# Substitutions in a minibinder against an SgcJ/EcaC family oxidoreductase

The surface covered by this 81-residue minibinder was a helical stretch of the target, together with neighboring strand and loop residues, where leucines and valines lay among charged side chains. The target was an SgcJ/EcaC family oxidoreductase from a Betaproteobacteria bacterium, possibly one domain of the full protein.

Target sequence: MSAFREALGRHLLAIEERDLDALAATVAPDGVLLVMADGRLVRSTEEFLRTHREWFAMKNWRLEVKPVHVYESAALGVALLHLEYREHPPDRPPTRQLSLLTLVFQNRNGKWLMFQDQNTPIQK

Starting binder: MLRLRLDYQVEDGEEFAIATYEDGRRVRIAAFARQSGDGERRILGIFMSDPETDDLQIWFIELSDEEAANLSNLEVELPEN

A model of the two together, with the target as the first chain:
């Protein structure tokens, strides 16, 4: 398993465990771009981590991840992932959303860091 | 369904597992475990590349307290796709 694929794996595990410190270790400290499903942009690592802190504090969701495609060069790693997101808040019916997640990692002297997170909603 | 026996190991700070297939074949695979602590879930992450297609497969396995205390001889069934 390449160093990029290990970094991708640790990034996804951090989300599964709701472990913000583990997530932050896999993210570029000097800037991240998050493209949200509705087109809003998050343009800093600080804001990216703040939104994930809020999300990880919620306990009524689960995320299932299936890789669709992985590209790797010496400088960049790209993962396209199929996501199934389920929520069951106690005061509302359960919801299910499908999307594609693109994560882009950059190789910084052997350390692979995520610097772009892009969400594409799947119709229906 | 992929049926494996997993033995999680750490050598020189590198985490991995030895997977034993039903036919006795043994393969080293990428595996990551959260250390025991104050977390609510104990999870083993398993990451395998298909050697023919280079497709990545990812599984997260929730461990019982007994399994988390001894990460060897774990019998798992992994859905394939």
């Amino acid at each position: 398993m390449s160093a990029f694929r290990e970094a991708l794996g640790r990034h996804l595990l951090a989300i599964e465990e709701r472990d913000l410190d583990a997530l932050a270790a896999t993210v570029a400290p000097d800037g991240v771009l998050l493209v949200m499903a509705d087109g809003r942009l998050v343009r800093s690592t600080e804001e990216f981590l703040r939104t994930h802190r809020e999300w990880f504090a919620m306990k009524n969701w689960r995320l299932e991840v299936k890789p669709v495609h992985v590209y790797e060069s010496a400088a960049l790693g790209v993962a396209l992932l199929h996501l199934e997101y389920r929520e069951h808040p106690p005061d509302r019916p359960p919801t299910r959303q499908l999307s594609l997640l693109t994560l882009v990692f950059q190789n910084r002297n052997g350390k692979w860091l995520m610097f772009q997170d892009q969400n594409t909603p799947i119709q229906k | 369904m992929l049926r494996l026996r997993l033995d999680y190991q750490v050598e020189d700070g590198e985490e991995f597992a030895i997977a034993t297939y039903e036919d006795g074949r043994r393969v080293r695979i990428a595996a990551f475990a959260r250390q025991s602590g104050d977390g609510e879930r104990r999870i083993l992450g398993i990451f395998m590349s298909d050697p023919e297609t280079d497709d990545l497969q990812i599984w997260f396995i929730e461990l019982s307290d007994e399994e988390a205390a001894n990460l060897s001889n774990l019998e798992v069934e992994l859905p394939e796709n």

All structures and outcomes here were predicted by computation, and none was checked at the bench. Each variant carried one script-chosen substitution and was compared with the parent sequence, meaning the best design up to that point.

## The binder's strands

F60T, in the binder's fifth strand, was predicted to be damaging. It exchanged a large aromatic ring for a small polar group, but neither the starting design nor the variant could be placed reliably on the target, so no particular contact explained the result.

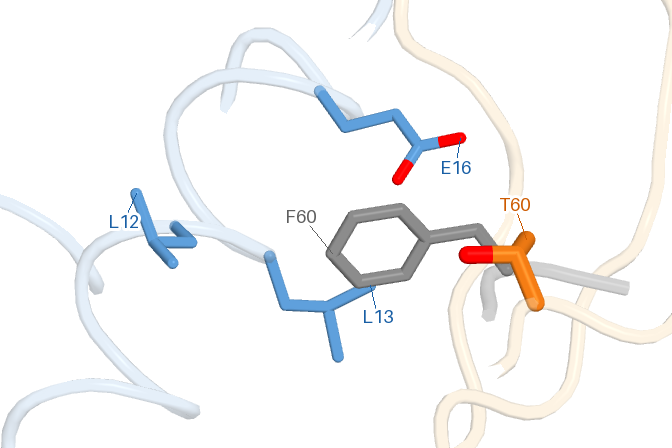
F60T, with the binder's old side chain in gray, its new one in orange, and target Leu12, Leu13 and Glu16 in blue. In every panel, a dashed line is a polar contact in that particular model; some don't hold up in repeat predictions, and the text doesn't count them.

In the third strand, F32Q was expected to leave binding about the same. The new glutamine lay against target Arg10 and Leu13, whereas the parent had no dependable placement. Those contacts brought no clear advantage, and the substitution was not kept.

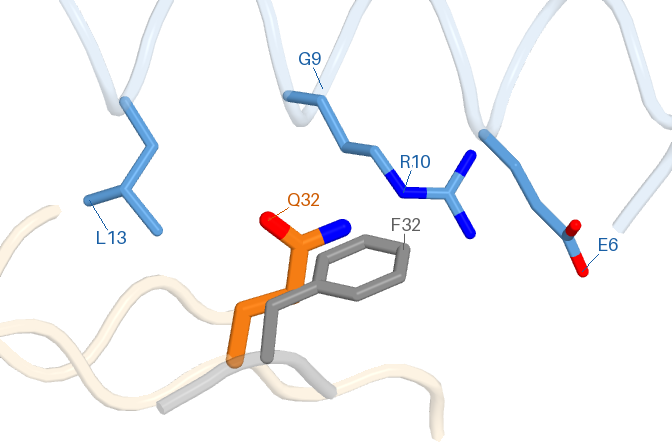
F32Q with target Glu6, Gly9, Arg10 and Leu13.

F47A, in the fourth strand, was predicted to be tolerated, without any gain. The binding mode was uncertain with or without the ring, so this said little about its value in a formed interface. The binder kept Phe47.

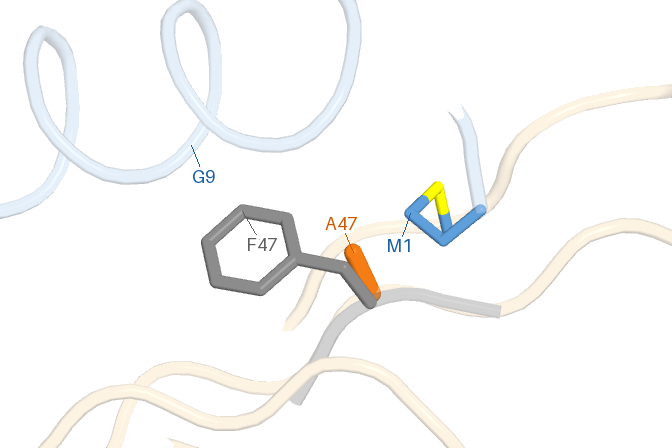
F47A with target Met1 and Gly9.

A weaker binder was expected from I43V, on the same strand. Valine preserved the branching that suits a strand and was only one carbon smaller. With neither design convincingly docked, the contacts offered no explanation.

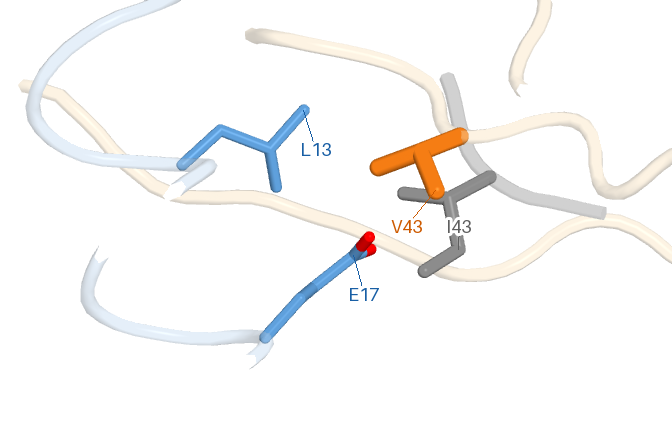
I43V with target Leu13 and Glu17, the old binder laid onto the new pose.

I58W, in the fifth strand, was predicted to destabilize the complex. The bulky indole may have been hard to accommodate, although both placements were too uncertain to show this. The starting design remained the parent sequence.

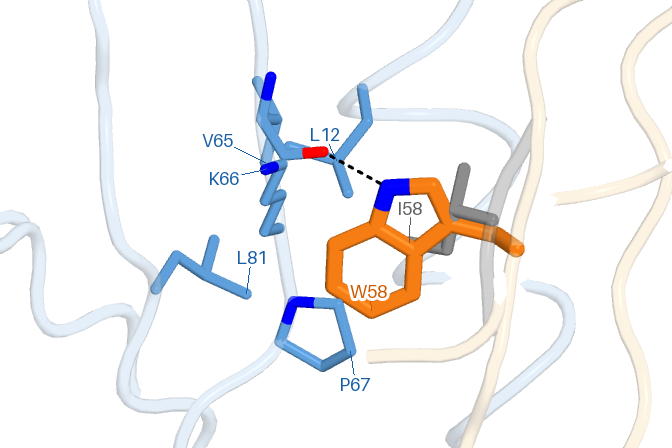
I58W with target Leu12, Val65, Lys66, Pro67 and Leu81.

## The loop beside target Glu17 and Arg18

G37A was predicted to stabilize the complex greatly. Where the parent had lacked a settled binding mode, the binder's loop residue Ala37 now made a backbone-to-backbone hydrogen bond with target Glu17 and rested against target Arg18. Glycine can form the same hydrogen bond, so the benefit plausibly came from the methyl group, which restricts backbone freedom and adds a little packing surface. This variant became the parent sequence.

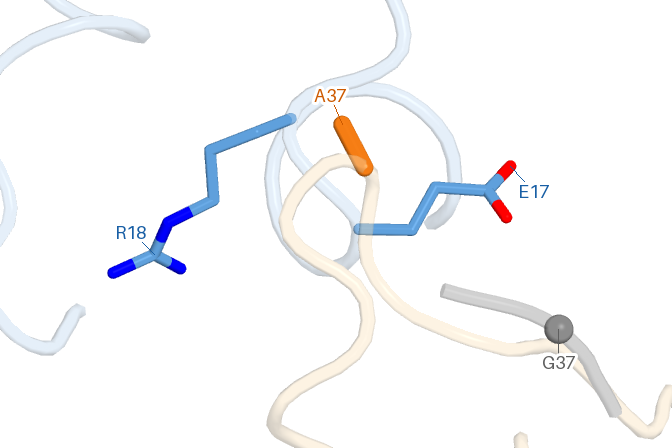
G37A with target Glu17 and Arg18, the old binder superimposed on the new pose.

## Along the target helix

F60L was expected to give a much weaker binder. In the new parent, binder Phe60 covered Leu12, Leu13 and Glu16 on the target helix, but with leucine there the binder no longer docked reliably. Because leucine is also hydrophobic, the size or flat shape of the ring probably mattered.

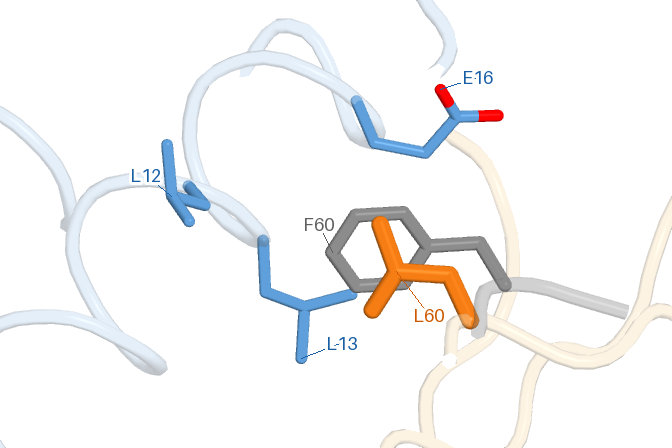
F60L with target Leu12, Leu13 and Glu16.

At the same position, F60A was predicted to be severely damaging. A methyl group could hardly replace the ring over the two target leucines, and the placement again became uncertain. Threonine, leucine and alanine had all fared worse than phenylalanine, consistent with a need for broad nonpolar coverage. Phe60 stayed.

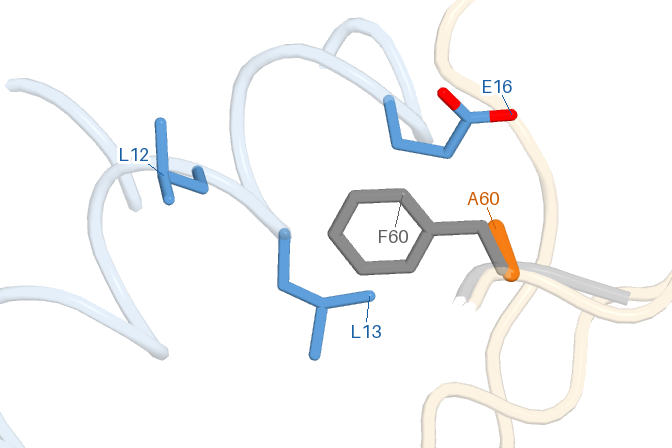
F60A with target Leu12, Leu13 and Glu16, the variant laid onto the earlier design's pose.

S49N, in the fourth strand, was predicted to be highly advantageous. Binder Ser49 had hydrogen-bonded to target Arg5; asparagine kept that bond and also packed against target Met1 and Arg5. Elsewhere, binder Leu56 gained contact with Arg5, while binder Asp54 lost its salt bridge to it. The longer amide may have allowed a closer fit around the arginine that outweighed the lost charge pair. S49N joined G37A in the parent sequence.

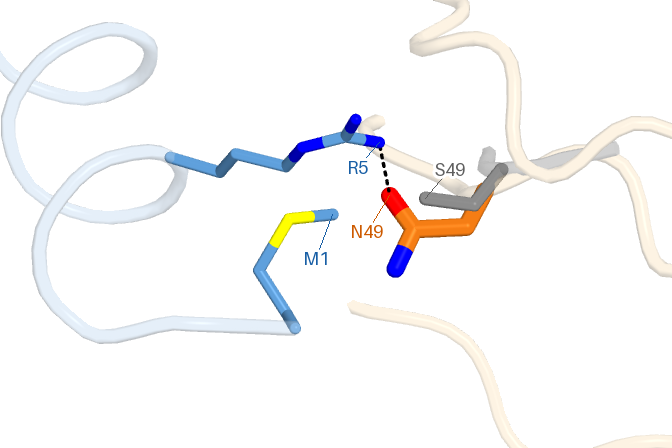
S49N with target Met1 and Arg5.

## The third strand and its adjoining loop

The loop substitution S36H was predicted to destabilize the complex severely. Binder Ser36 had sat against target Glu17, whereas histidine found no lasting partner. Binder Phe32 and Arg34 both left target Leu13, and Arg34 also moved away from target Arg10. New contacts paired binder Ala30 with target Met1 and binder Phe32 with target Glu6, and binder Glu15 formed a salt bridge with target Arg10. This suggested that the larger ring pushed the binder into a poorer position, and serine was retained.

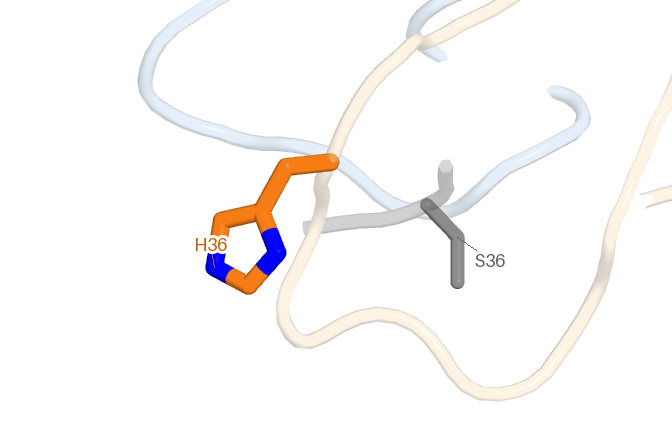
S36H, with the old binder laid onto the new pose and no target residue near enough to draw.

A far weaker binder was expected from R34G. Binder Arg34, in the third strand, had lain across target Leu13 and Glu17 and formed a salt bridge with the latter, despite sitting near the positive charge of target Arg10. With glycine, no reliable binding mode remained. Any relief from repulsion was probably outweighed by the lost contacts and a more flexible strand.

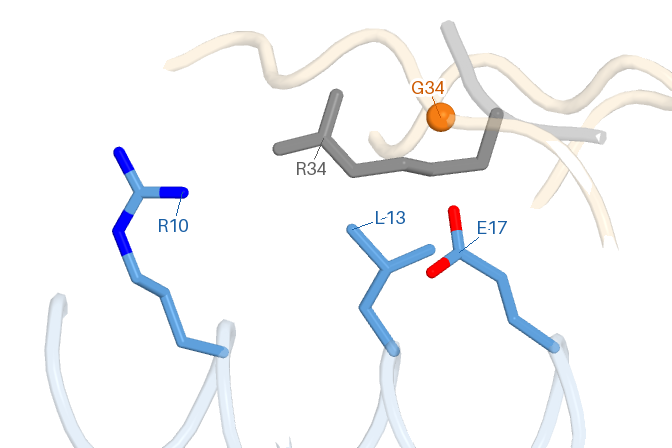
R34G with target Arg10, Leu13 and Glu17.

F32R was predicted to stabilize the complex. Binder Phe32 had touched target Arg10 and Leu13, while the arginine kept only the Leu13 contact. At the same time, binder Arg34 was no longer close to target Arg10. Easing that like-charge encounter may have helped, although the contacts did not show why adding a positive residue should bring it about. F32R was carried forward with G37A and S49N.

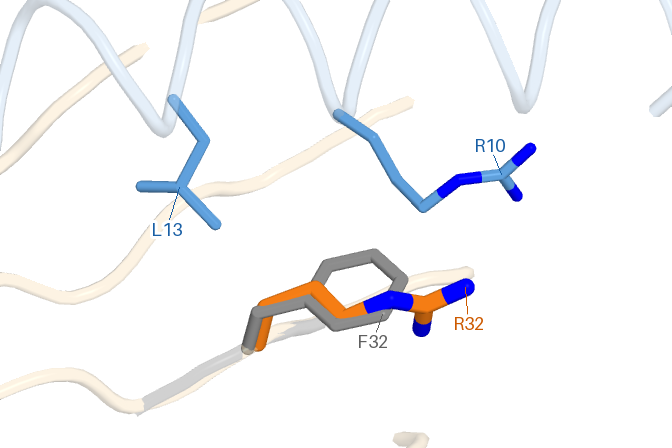
F32R with target Arg10 and Leu13.

Further along the third strand, Q35R was predicted to be tolerated but of no benefit. Both glutamine and arginine only grazed target Glu17, and the added positive charge produced no salt bridge. The parent sequence was unchanged.

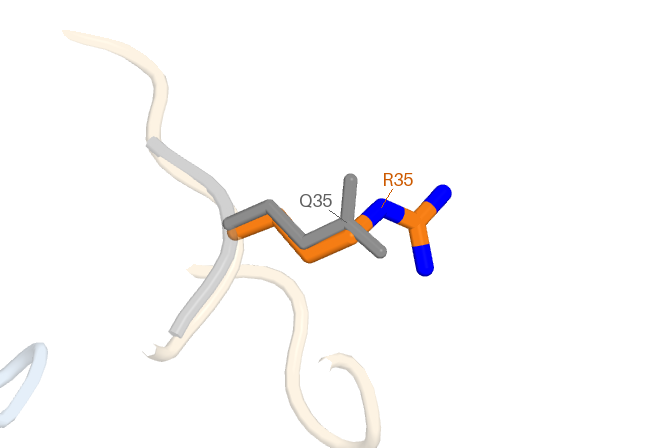
Q35R, with no target residue close enough to be drawn.

Q35I likewise made essentially no difference to expected binding. Isoleucine had the same marginal contact with target Glu17. With polar, charged and hydrophobic side chains performing alike, this position appeared to contribute little to the interface, and the binder kept Gln35.

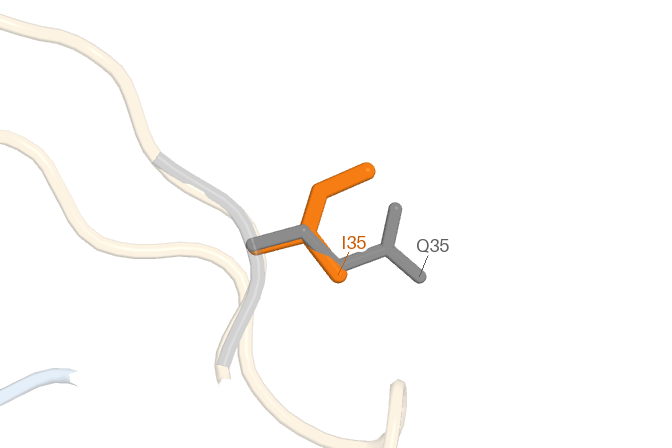
Q35I, with no target residue within drawing range.

R34Y was predicted to be highly damaging. In this parent, binder Arg34 lay against target Leu13 and Glu17, though without the earlier salt bridge, and tyrosine left the binder with no dependable placement. Since both glycine and a rigid aromatic ring did badly, the site seemed to suit a long, flexible side chain, perhaps helped by positive charge.

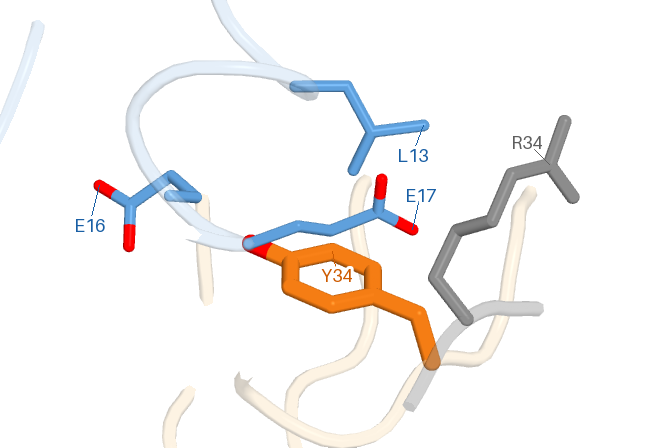
R34Y with target Leu13, Glu16 and Glu17.

## The charged patch around target Glu16

R41Q, in a binder loop, was expected to produce a much weaker binder. Arg41 had formed a salt bridge with target Glu16, hydrogen-bonded to its backbone and leaned against target Arg62, despite the nearby like charges of target Arg18 and Arg62. Glutamine made only a hydrogen bond to Arg18. The hold on Glu16 was apparently worth more than the repulsion cost, so Arg41 was retained.

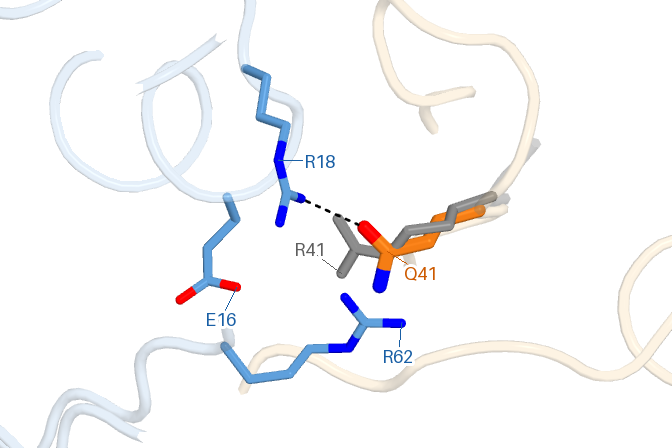
R41Q with target Glu16, Arg18 and Arg62.

## The interface as a whole

The best design was F32R/G37A/S49N, which was expected to be a far stronger binder than the starting design and had a confidently modelled interface.

Final binder: MLRLRLDYQVEDGEEFAIATYEDGRRVRIAARARQSADGERRILGIFMNDPETDDLQIWFIELSDEEAANLSNLEVELPEN

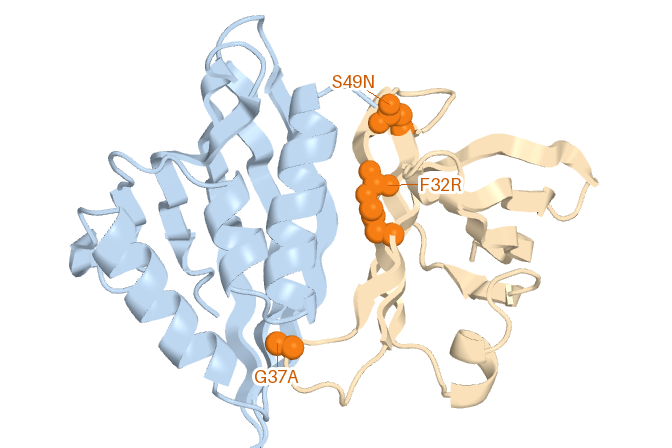
The whole final complex, with the target in pale blue, the binder in pale orange, and side chains that differ from the start as orange spheres.

The predictions favored covering target Leu12 and Leu13 with the aromatic ring of binder Phe60, with the long side chains of Arg32 and Arg34 also lying against Leu13. Beside target Glu17 and Arg18, they favored small loop residues, serine at binder position 36 and alanine over glycine at 37. The preferred polar anchors were binder Arg41 for target Glu16 and the amide of binder Asn49 for target Arg5.

Binder Ile43, Phe47, Leu56 and Ile58 supplied further nonpolar contact in the final model. Binder Asp54 again formed its salt bridge with target Arg5, and binder Glu62 paired with target Arg62, although neither acidic position was varied. Position 35 accepted both replacements tried.

The predictions argued against shrinking binder Phe60, putting histidine at position 36, replacing Arg34 with glycine or tyrosine, or exchanging Arg41 for neutral glutamine. I43V and I58W were also disfavored, but only tested before the binder had a settled binding mode.